# Mutating a minibinder against an MmcQ/YjbR family protein

The binder covers a surface made mostly of loops on an MmcQ/YjbR family DNA-binding protein from Sutterellaceae. Aromatic and methionine side chains form one patch, with lysines, an arginine and exposed backbone nearby.

Target sequence: MIREDFFRMILDRFGIEPDYPFAGDFVTAVFRRKDNLKWFAIVMSVDAKKLKIGEYGELDIVNLKCTDEDREALSQTEVVLPAYHMNKKRWLSVILDEQEDFDEKLSELVQKSFNLTASQKKKSKLKTQSVVR

Starting minibinder, 73 residues: MSEAELREHAEEFLEIFKERNGRNFDADNRRDQQIAKEYLESVIGPGPMLEFAFQQLLDIAEEILAEEEEAQQ

Computed backbone of the complex, before any changes:
Amino acid sequence: MIREDFFRMILDRFGIEPDYPFAGDFVTAVFRRKDNLKWFAIVMSVDAKKLKIGEYGELDIVNLKCTDEDREALSQTEVVLPAYHMNKKRWLSVILDEQEDFDEKLSELVQKSFNLTASQKKKSKLKTQSVVR
Amino acid sequence: MSEAELREHAEEFLEIFKERNGRNFDADNRRDQQIAKEYLESVIGPGPMLEFAFQQLLDIAEEILAEEEEAQQ
Repeated sequence: MIREDFFRMILDRFGIEPDYPFAGDFVTAVFRRKDNLKWFAIVMSVDAKKLKIGEYGELDIVNLKCTDEDREALSQTEVVLPAYHMNKKRWLSVILDEQEDFDEKLSELVQKSFNLTASQKKKSKLKTQSVVR
Repeated sequence: MSEAELREHAEEFLEIFKERNGRNFDADNRRDQQIAKEYLESVIGPGPMLEFAFQQLLDIAEEILAEEEEAQQ
């Protein structure tokens, strides 16, 4: 899933458009909840060298809030990296490229990040719904 | 900024907030968030890193408050 497809997915799922909170930077896109303004996805362009994955030039990534379980389960996944510029205990990065094999999991991770950033009362209600699965 | 440094700032902020407002900080409240961001800006200054640090501060502050609530059982 490339950057443009990711933006479309967020709009389709949540009705949320990207925010560009950094003056003069229209590459770093933030998706925030409308109710509490918390970030649940940050799309960035980062040099692969800074990601410590090689010298492939600039790559698009998305930072997502995650559980310890997902971070550990996905630690051996090629497109999943330690979070860039966000807390590595609570966030992970996913590479946004032309590969589609990870798209279903990425969509699940986005929904989890959205749920994890919910207000405290909403988290309790979503926690009950997650148990029903 | 390291997570340890940011946690120290969060602990200090939460103490100041409670003393000044007579209640716990609410990380989901827009006005409370603005107060936290102003505090953090006074510590690390304006700029792009403030925005990233602020979002992490919210996460850490919620954890500290949850830990304190659990300890009061």

The binder's third helix supplies most of the interface, meeting target Phe22, Trp39, His85 and Met86 toward one end and target Lys38, Lys65 and Arg90 toward the other. Its second helix and the preceding loop meet the target loop from Lys34 to Lys38. All structures and binding effects here are computed, so they are plausible guesses rather than measurements.

## 1. Asp59 to Leu

The binder is altered by Asp59 to Leu in helix 3, and its predicted grip loosens greatly. Asp59 forms a salt bridge with target Lys65, hydrogen-bonds to Trp91 and rests against Arg90. With leucine, the binder cannot be placed reliably, so the new contacts are unknown. A nonpolar side chain probably leaves those polar partners unsatisfied. The starting design remains the baseline.

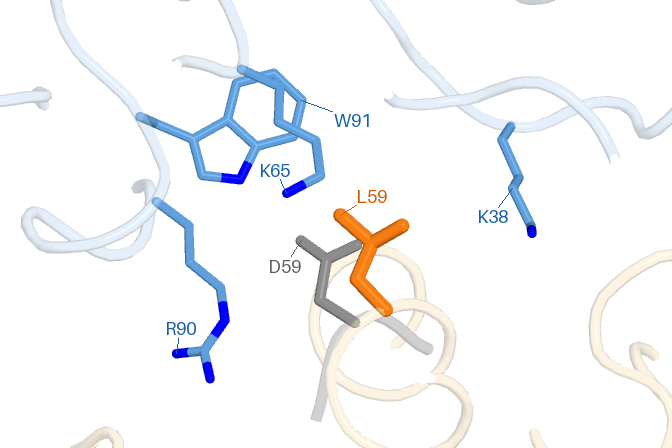
Binder Asp59 to Leu, with the old side chain gray, the new one orange, and target Lys38, Lys65, Arg90 and Trp91 blue. Only one of the repeated predictions is pictured each time, with dashes for its possible hydrogen bonds; only those that persist from model to model count as bonds in the text.

## 2. Ala27 to Ser

Built from the baseline, the Ala27 to Ser variant is predicted to be the stronger binder. Alanine in this loop only grazes target Lys38, whereas serine hydrogen-bonds to it, a plausible source of the gain at little cost in bulk. Elsewhere, binder Asp28 settles against target Asn36, binder Glu3 trades target Lys89 for Asn87, and binder Leu58 loses its packing against target Lys38. Ser27 joins the baseline.

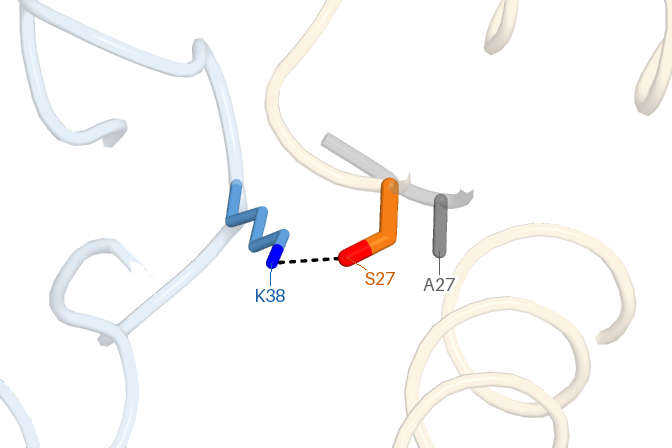
Binder Ala27 to Ser beside target Lys38.

## 3. Gln55 to Glu

It would seem that Gln55 to Glu leaves predicted affinity lower. Both residues lie against target Trp39 from helix 3 and hydrogen-bond to its backbone. Binder Glu3 regains target Lys89, while binder Glu63 loses its packing against target Arg90. These contacts do not clearly explain the decline, though a charge may be costly to desolvate here. Gln55 stays.

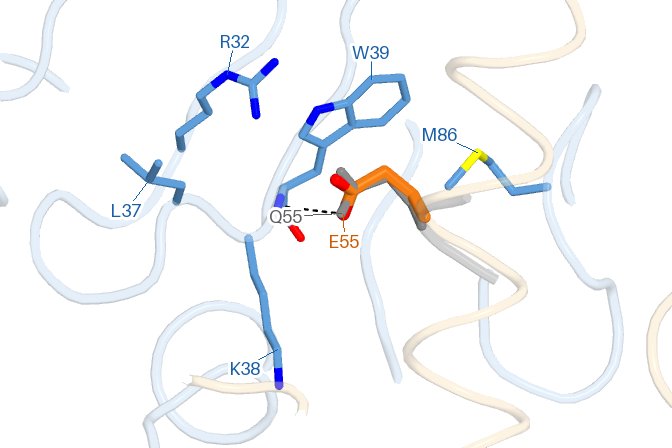
Binder Gln55 to Glu with target Arg32, Leu37, Lys38, Trp39 and Met86.

## 4. Glu62 to Lys

Versus the baseline, Glu62 to Lys is predicted to bind far worse. Glu62, late in helix 3, pairs with target Lys38 and lies against Gln120. The lysine variant yields no trustworthy arrangement of the complex. Reversing the charge presumably turns attraction to target Lys38 into repulsion, and Glu62 is retained.

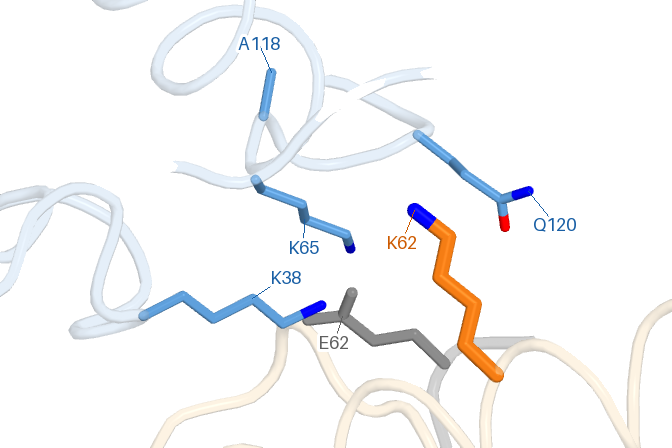
Binder Glu62 to Lys with target Lys38, Lys65, Ala118 and Gln120.

## 5. Phe52 to Asn

Applied to the baseline, Phe52 to Asn strongly disfavors modelled binding. The Phe52 ring projects from helix 3 into the patch formed by target Phe22, Trp39, His85 and Met86. With asparagine, the binder's position becomes uncertain. A small polar amide probably cannot replace the broad surface that the ring offers these residues. The mutation is dropped.

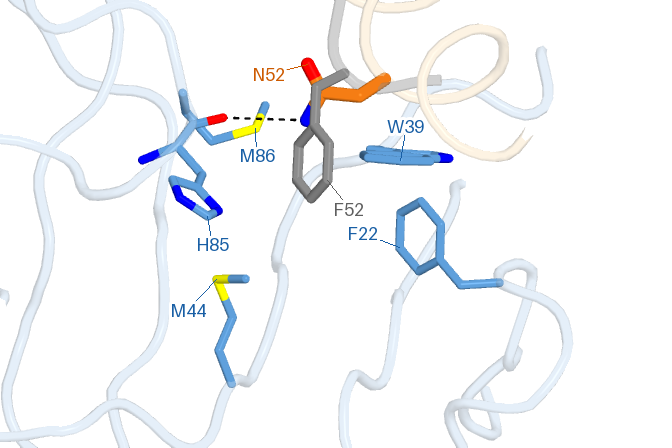
Binder Phe52 to Asn with target Phe22, Trp39, Met44, His85 and Met86.

## 6. Arg30 to Lys

The binder is altered by Arg30 to Lys in helix 2, and its predicted grip stays about as it was. Lysine keeps the contact with target Leu37 but loses arginine's hydrogen bond to the backbone of target Lys34. Binder Asp28 gains packing against target Gln120. The lost bond appears dispensable when a long basic side chain remains. The baseline keeps Arg30.

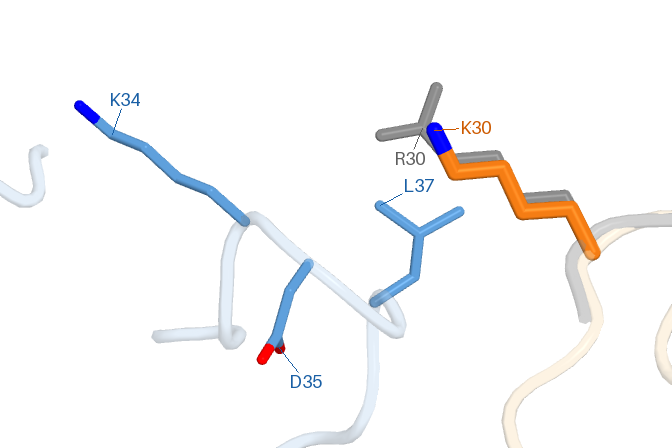
Binder Arg30 to Lys with target Lys34, Asp35 and Leu37.

## 7. Gln56 to Glu

The Gln56 to Glu variant is computed to be a stronger binder than the baseline. Glutamine, midway along helix 3, touches target Met86 and Asn87 and hydrogen-bonds to the latter's backbone. Glutamate leaves target Met86, still touches and hydrogen-bonds to Asn87, and adds a salt bridge with Arg90.

Binder Asp59 loses its hydrogen bond to target Trp91, and binder Glu63 its packing against target Arg90. A better polar fit to this target loop may outweigh those losses, although the trial does not separate charge from geometry. Glu56 is carried forward with Ser27.

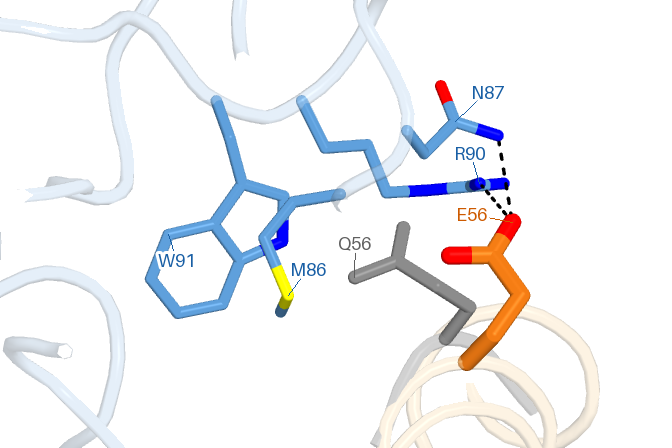
Binder Gln56 to Glu with target Met86, Asn87, Arg90 and Trp91.

## 8. Gln55 to Phe

Gln55 to Phe appears to leave computed affinity much lower. The ring lies against target Lys38 and Trp39, but glutamine's hydrogen bond to the Trp39 backbone is gone. Glutamate keeps that bond and costs less, which suggests that this position needs a hydrogen-bonding group, preferably a neutral one. Gln55 stays.

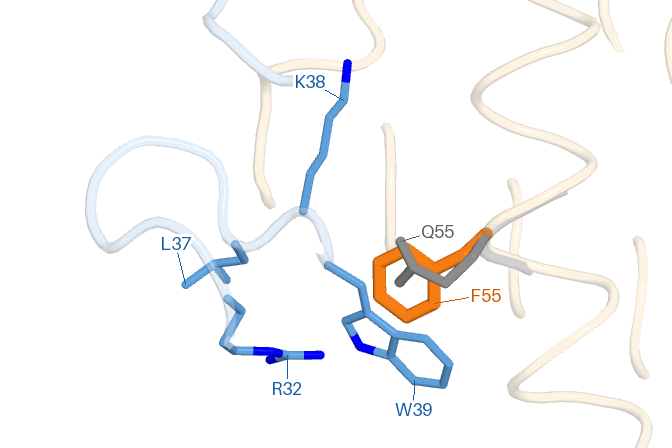
Binder Gln55 to Phe with target Arg32, Leu37, Lys38 and Trp39.

## 9. Leu58 to Val

Against the baseline, Leu58 to Val is expected to bind far worse. In the current baseline, Leu58 again rests on target Lys38, which the shorter valine hardly reaches. Binder Gln55 also loses its bond to the target Trp39 backbone, and binder Glu56 its salt bridge with target Arg90. Valine branches close to the backbone and suits helices less well, so it may disturb how helix 3 sits. Leu58 is kept.

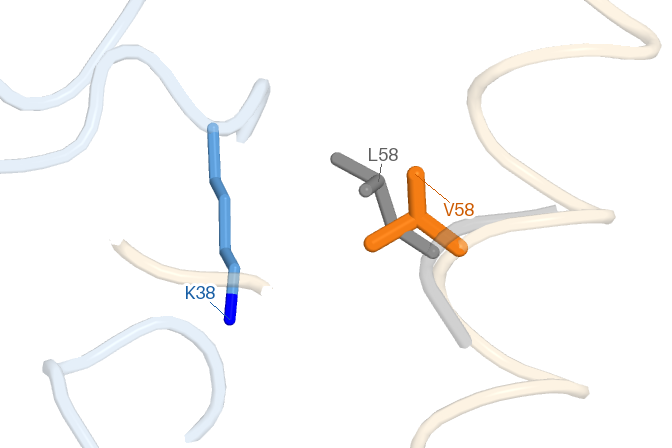
Binder Leu58 to Val beside target Lys38.

## 10. Glu56 to Asn

Applied to the baseline, Glu56 to Asn is roughly neutral for predicted binding. Asparagine gives up the salt bridge with target Arg90, but hydrogen-bonds to the backbone of target His85 and Asn87 and touches Met86 and Asn87. Binder Met49 and Phe52 gain contact with target His85 and Met44, respectively. Negative charge thus seems optional here, perhaps because backbone bonds and closer packing compensate. Glu56 remains.

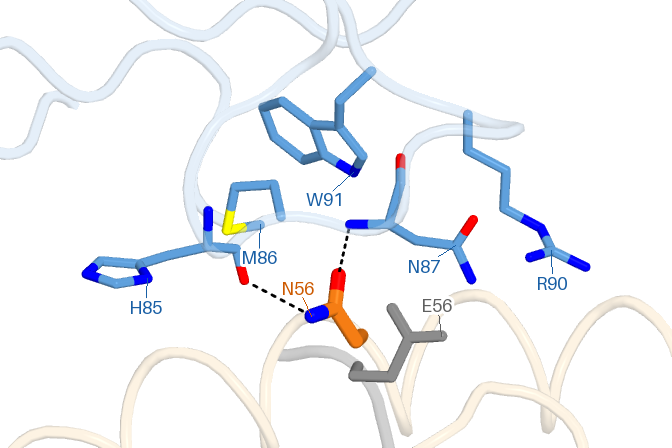
Binder Glu56 to Asn with target His85, Met86, Asn87, Arg90 and Trp91.

## 11. Phe52 to Asp

Changing Phe52 to Asp sharply loosens the binder's modelled grip. Aspartate still touches target Phe22 and His85 and adds a hydrogen bond to the histidine, but loses target Trp39 and Met86. As with asparagine, the likely cost is a small polar group in a largely nonpolar patch. Phe52 stays.

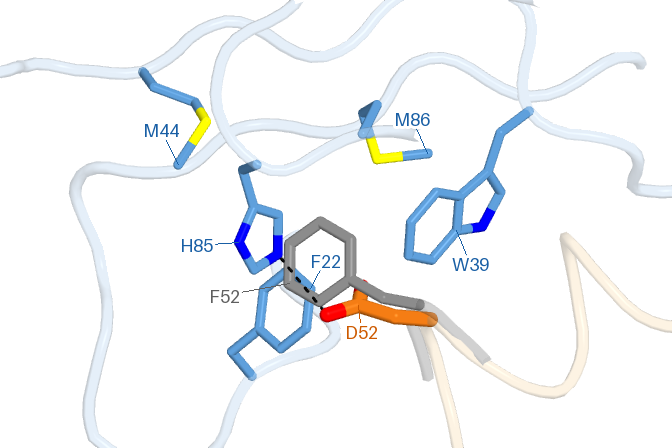
Binder Phe52 to Asp with target Phe22, Trp39, Met44, His85 and Met86.

## 12. Gln33 to Glu

Built from the baseline, the Gln33 to Glu variant is predicted to be much the weaker binder. Gln33, in helix 2, hydrogen-bonds to the backbone of target Asn36. Glutamate bonds to the backbone of target Leu37 instead and touches both residues.

The binder shifts, bringing its Phe54 and Gln55 onto target Leu37, while its Ser27 and Asp28 lose their hydrogen bonds to target Lys38 and Asn36, respectively. Glutamate lacks the amide's hydrogen-bond donor, which may prompt this rearrangement. The mutation is dropped.

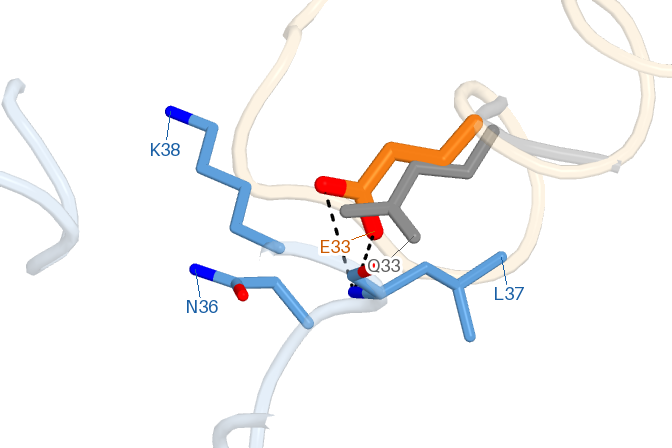
Binder Gln33 to Glu, with the old binder laid onto the new pose, beside target Asn36, Leu37 and Lys38.

## 13. Glu63 to Tyr

It would seem that Glu63 to Tyr lowers predicted affinity. Glutamate, late in helix 3, forms a salt bridge with target Arg90, whereas tyrosine finds no consistent partner. Losing that charge pair is the simplest explanation. Glu63 is retained.

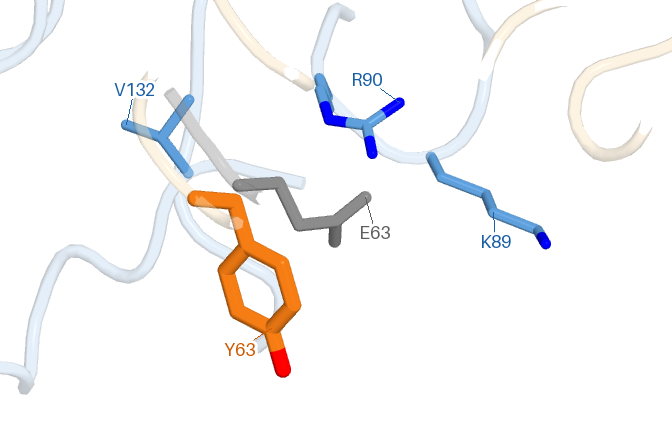
Binder Glu63 to Tyr with target Lys89, Arg90 and Val132.

## 14. Gln33 to Trp

Versus the baseline, Gln33 to Trp is computed to bind far worse. Tryptophan lies against target Leu37 and Lys38 but forfeits the bond to the Asn36 backbone. Binder Asp28 again loses its hold on target Asn36. Since both replacements share these losses, glutamine probably helps align this part of the binder with the target loop. Gln33 stays.

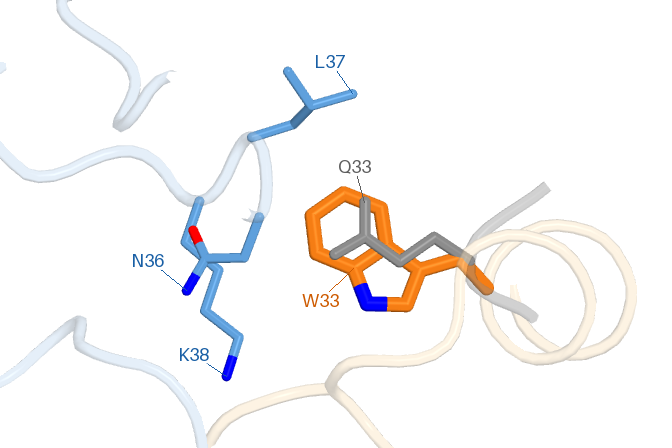
Binder Gln33 to Trp with target Asn36, Leu37 and Lys38.

## 15. Ile60 to Asp

Applied to the baseline, Ile60 to Asp favors predicted binding. Isoleucine in helix 3 only brushes target Arg90, while aspartate forms a salt bridge with it, alongside binder Glu56 and Glu63. Binder Glu3 loses its links to target Asn87 and Arg90. An acid on the main interface helix may be better placed to hold the arginine than one near the chain's start. Asp60 joins the baseline.

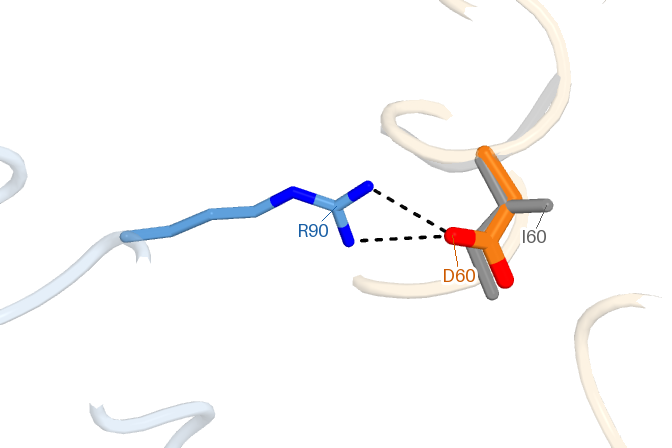
Binder Ile60 to Asp beside target Arg90.

## 16. Phe52 to Tyr

The binder is altered by Phe52 to Tyr, and its expected grip is about unchanged. Tyrosine preserves the contacts with target Phe22, Trp39, His85 and Met86 and also reaches Met44. The aromatic ring seems to be what matters, with the hydroxyl tolerated. The baseline keeps Phe52.

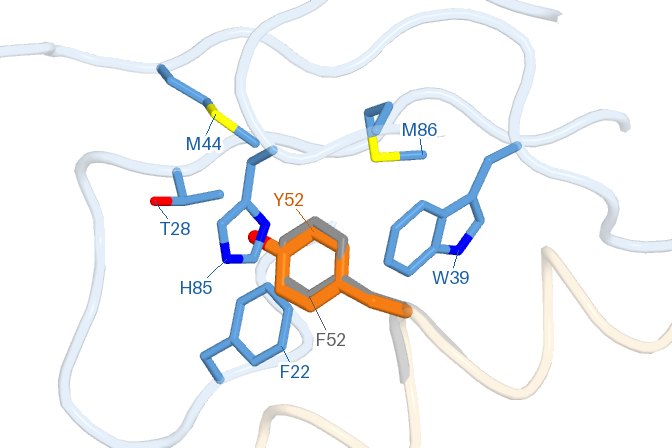
Binder Phe52 to Tyr with target Phe22, Thr28, Trp39, Met44, His85 and Met86.

## The resulting design and what the target favors

The best design combines Ala27 to Ser, Gln56 to Glu and Ile60 to Asp. It is predicted to bind far better than the start, and its interface is modelled with confidence.

Final sequence: MSEAELREHAEEFLEIFKERNGRNFDSDNRRDQQIAKEYLESVIGPGPMLEFAFQELLDDAEEILAEEEEAQQ

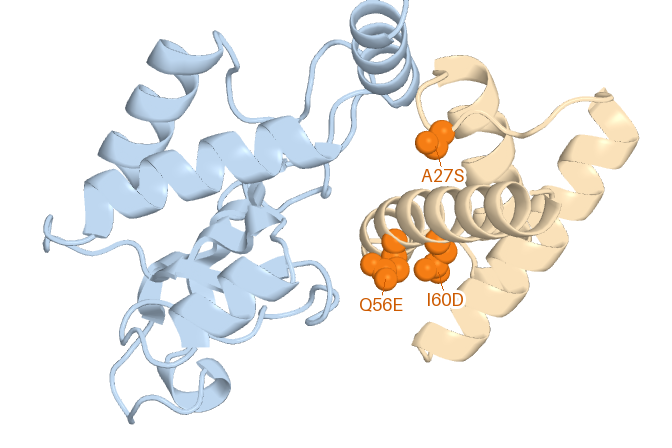
The whole final complex, with the target pale blue, the binder pale orange, and the side chains of binder Ser27, Glu56 and Asp60 as orange spheres.

The predictions favor an aromatic ring, phenylalanine or tyrosine, at binder position 52 against target Phe22, Trp39, His85 and Met86. Farther along the helix, they favor an acidic face, with Asp59 toward target Lys65, Glu62 toward target Lys38, and Asp60 and Glu63 toward target Arg90. At binder position 56, glutamate and asparagine serve about equally.

Neutral amides are preferred at binder positions 33 and 55, where glutamines bond to the backbone of target Asn36 and Trp39. Target Lys38 is best met by a serine hydroxyl at binder position 27 and leucine's reach at 58, while binder position 30 accepts arginine or lysine.

The predictions argue against small polar residues at binder position 52, acids or bulky rings at 33 and 55, valine at 58, and giving up the acids at 59, 62 or 63. They reward keeping those contacts while adding polar partners where the binder only skims a basic target side chain.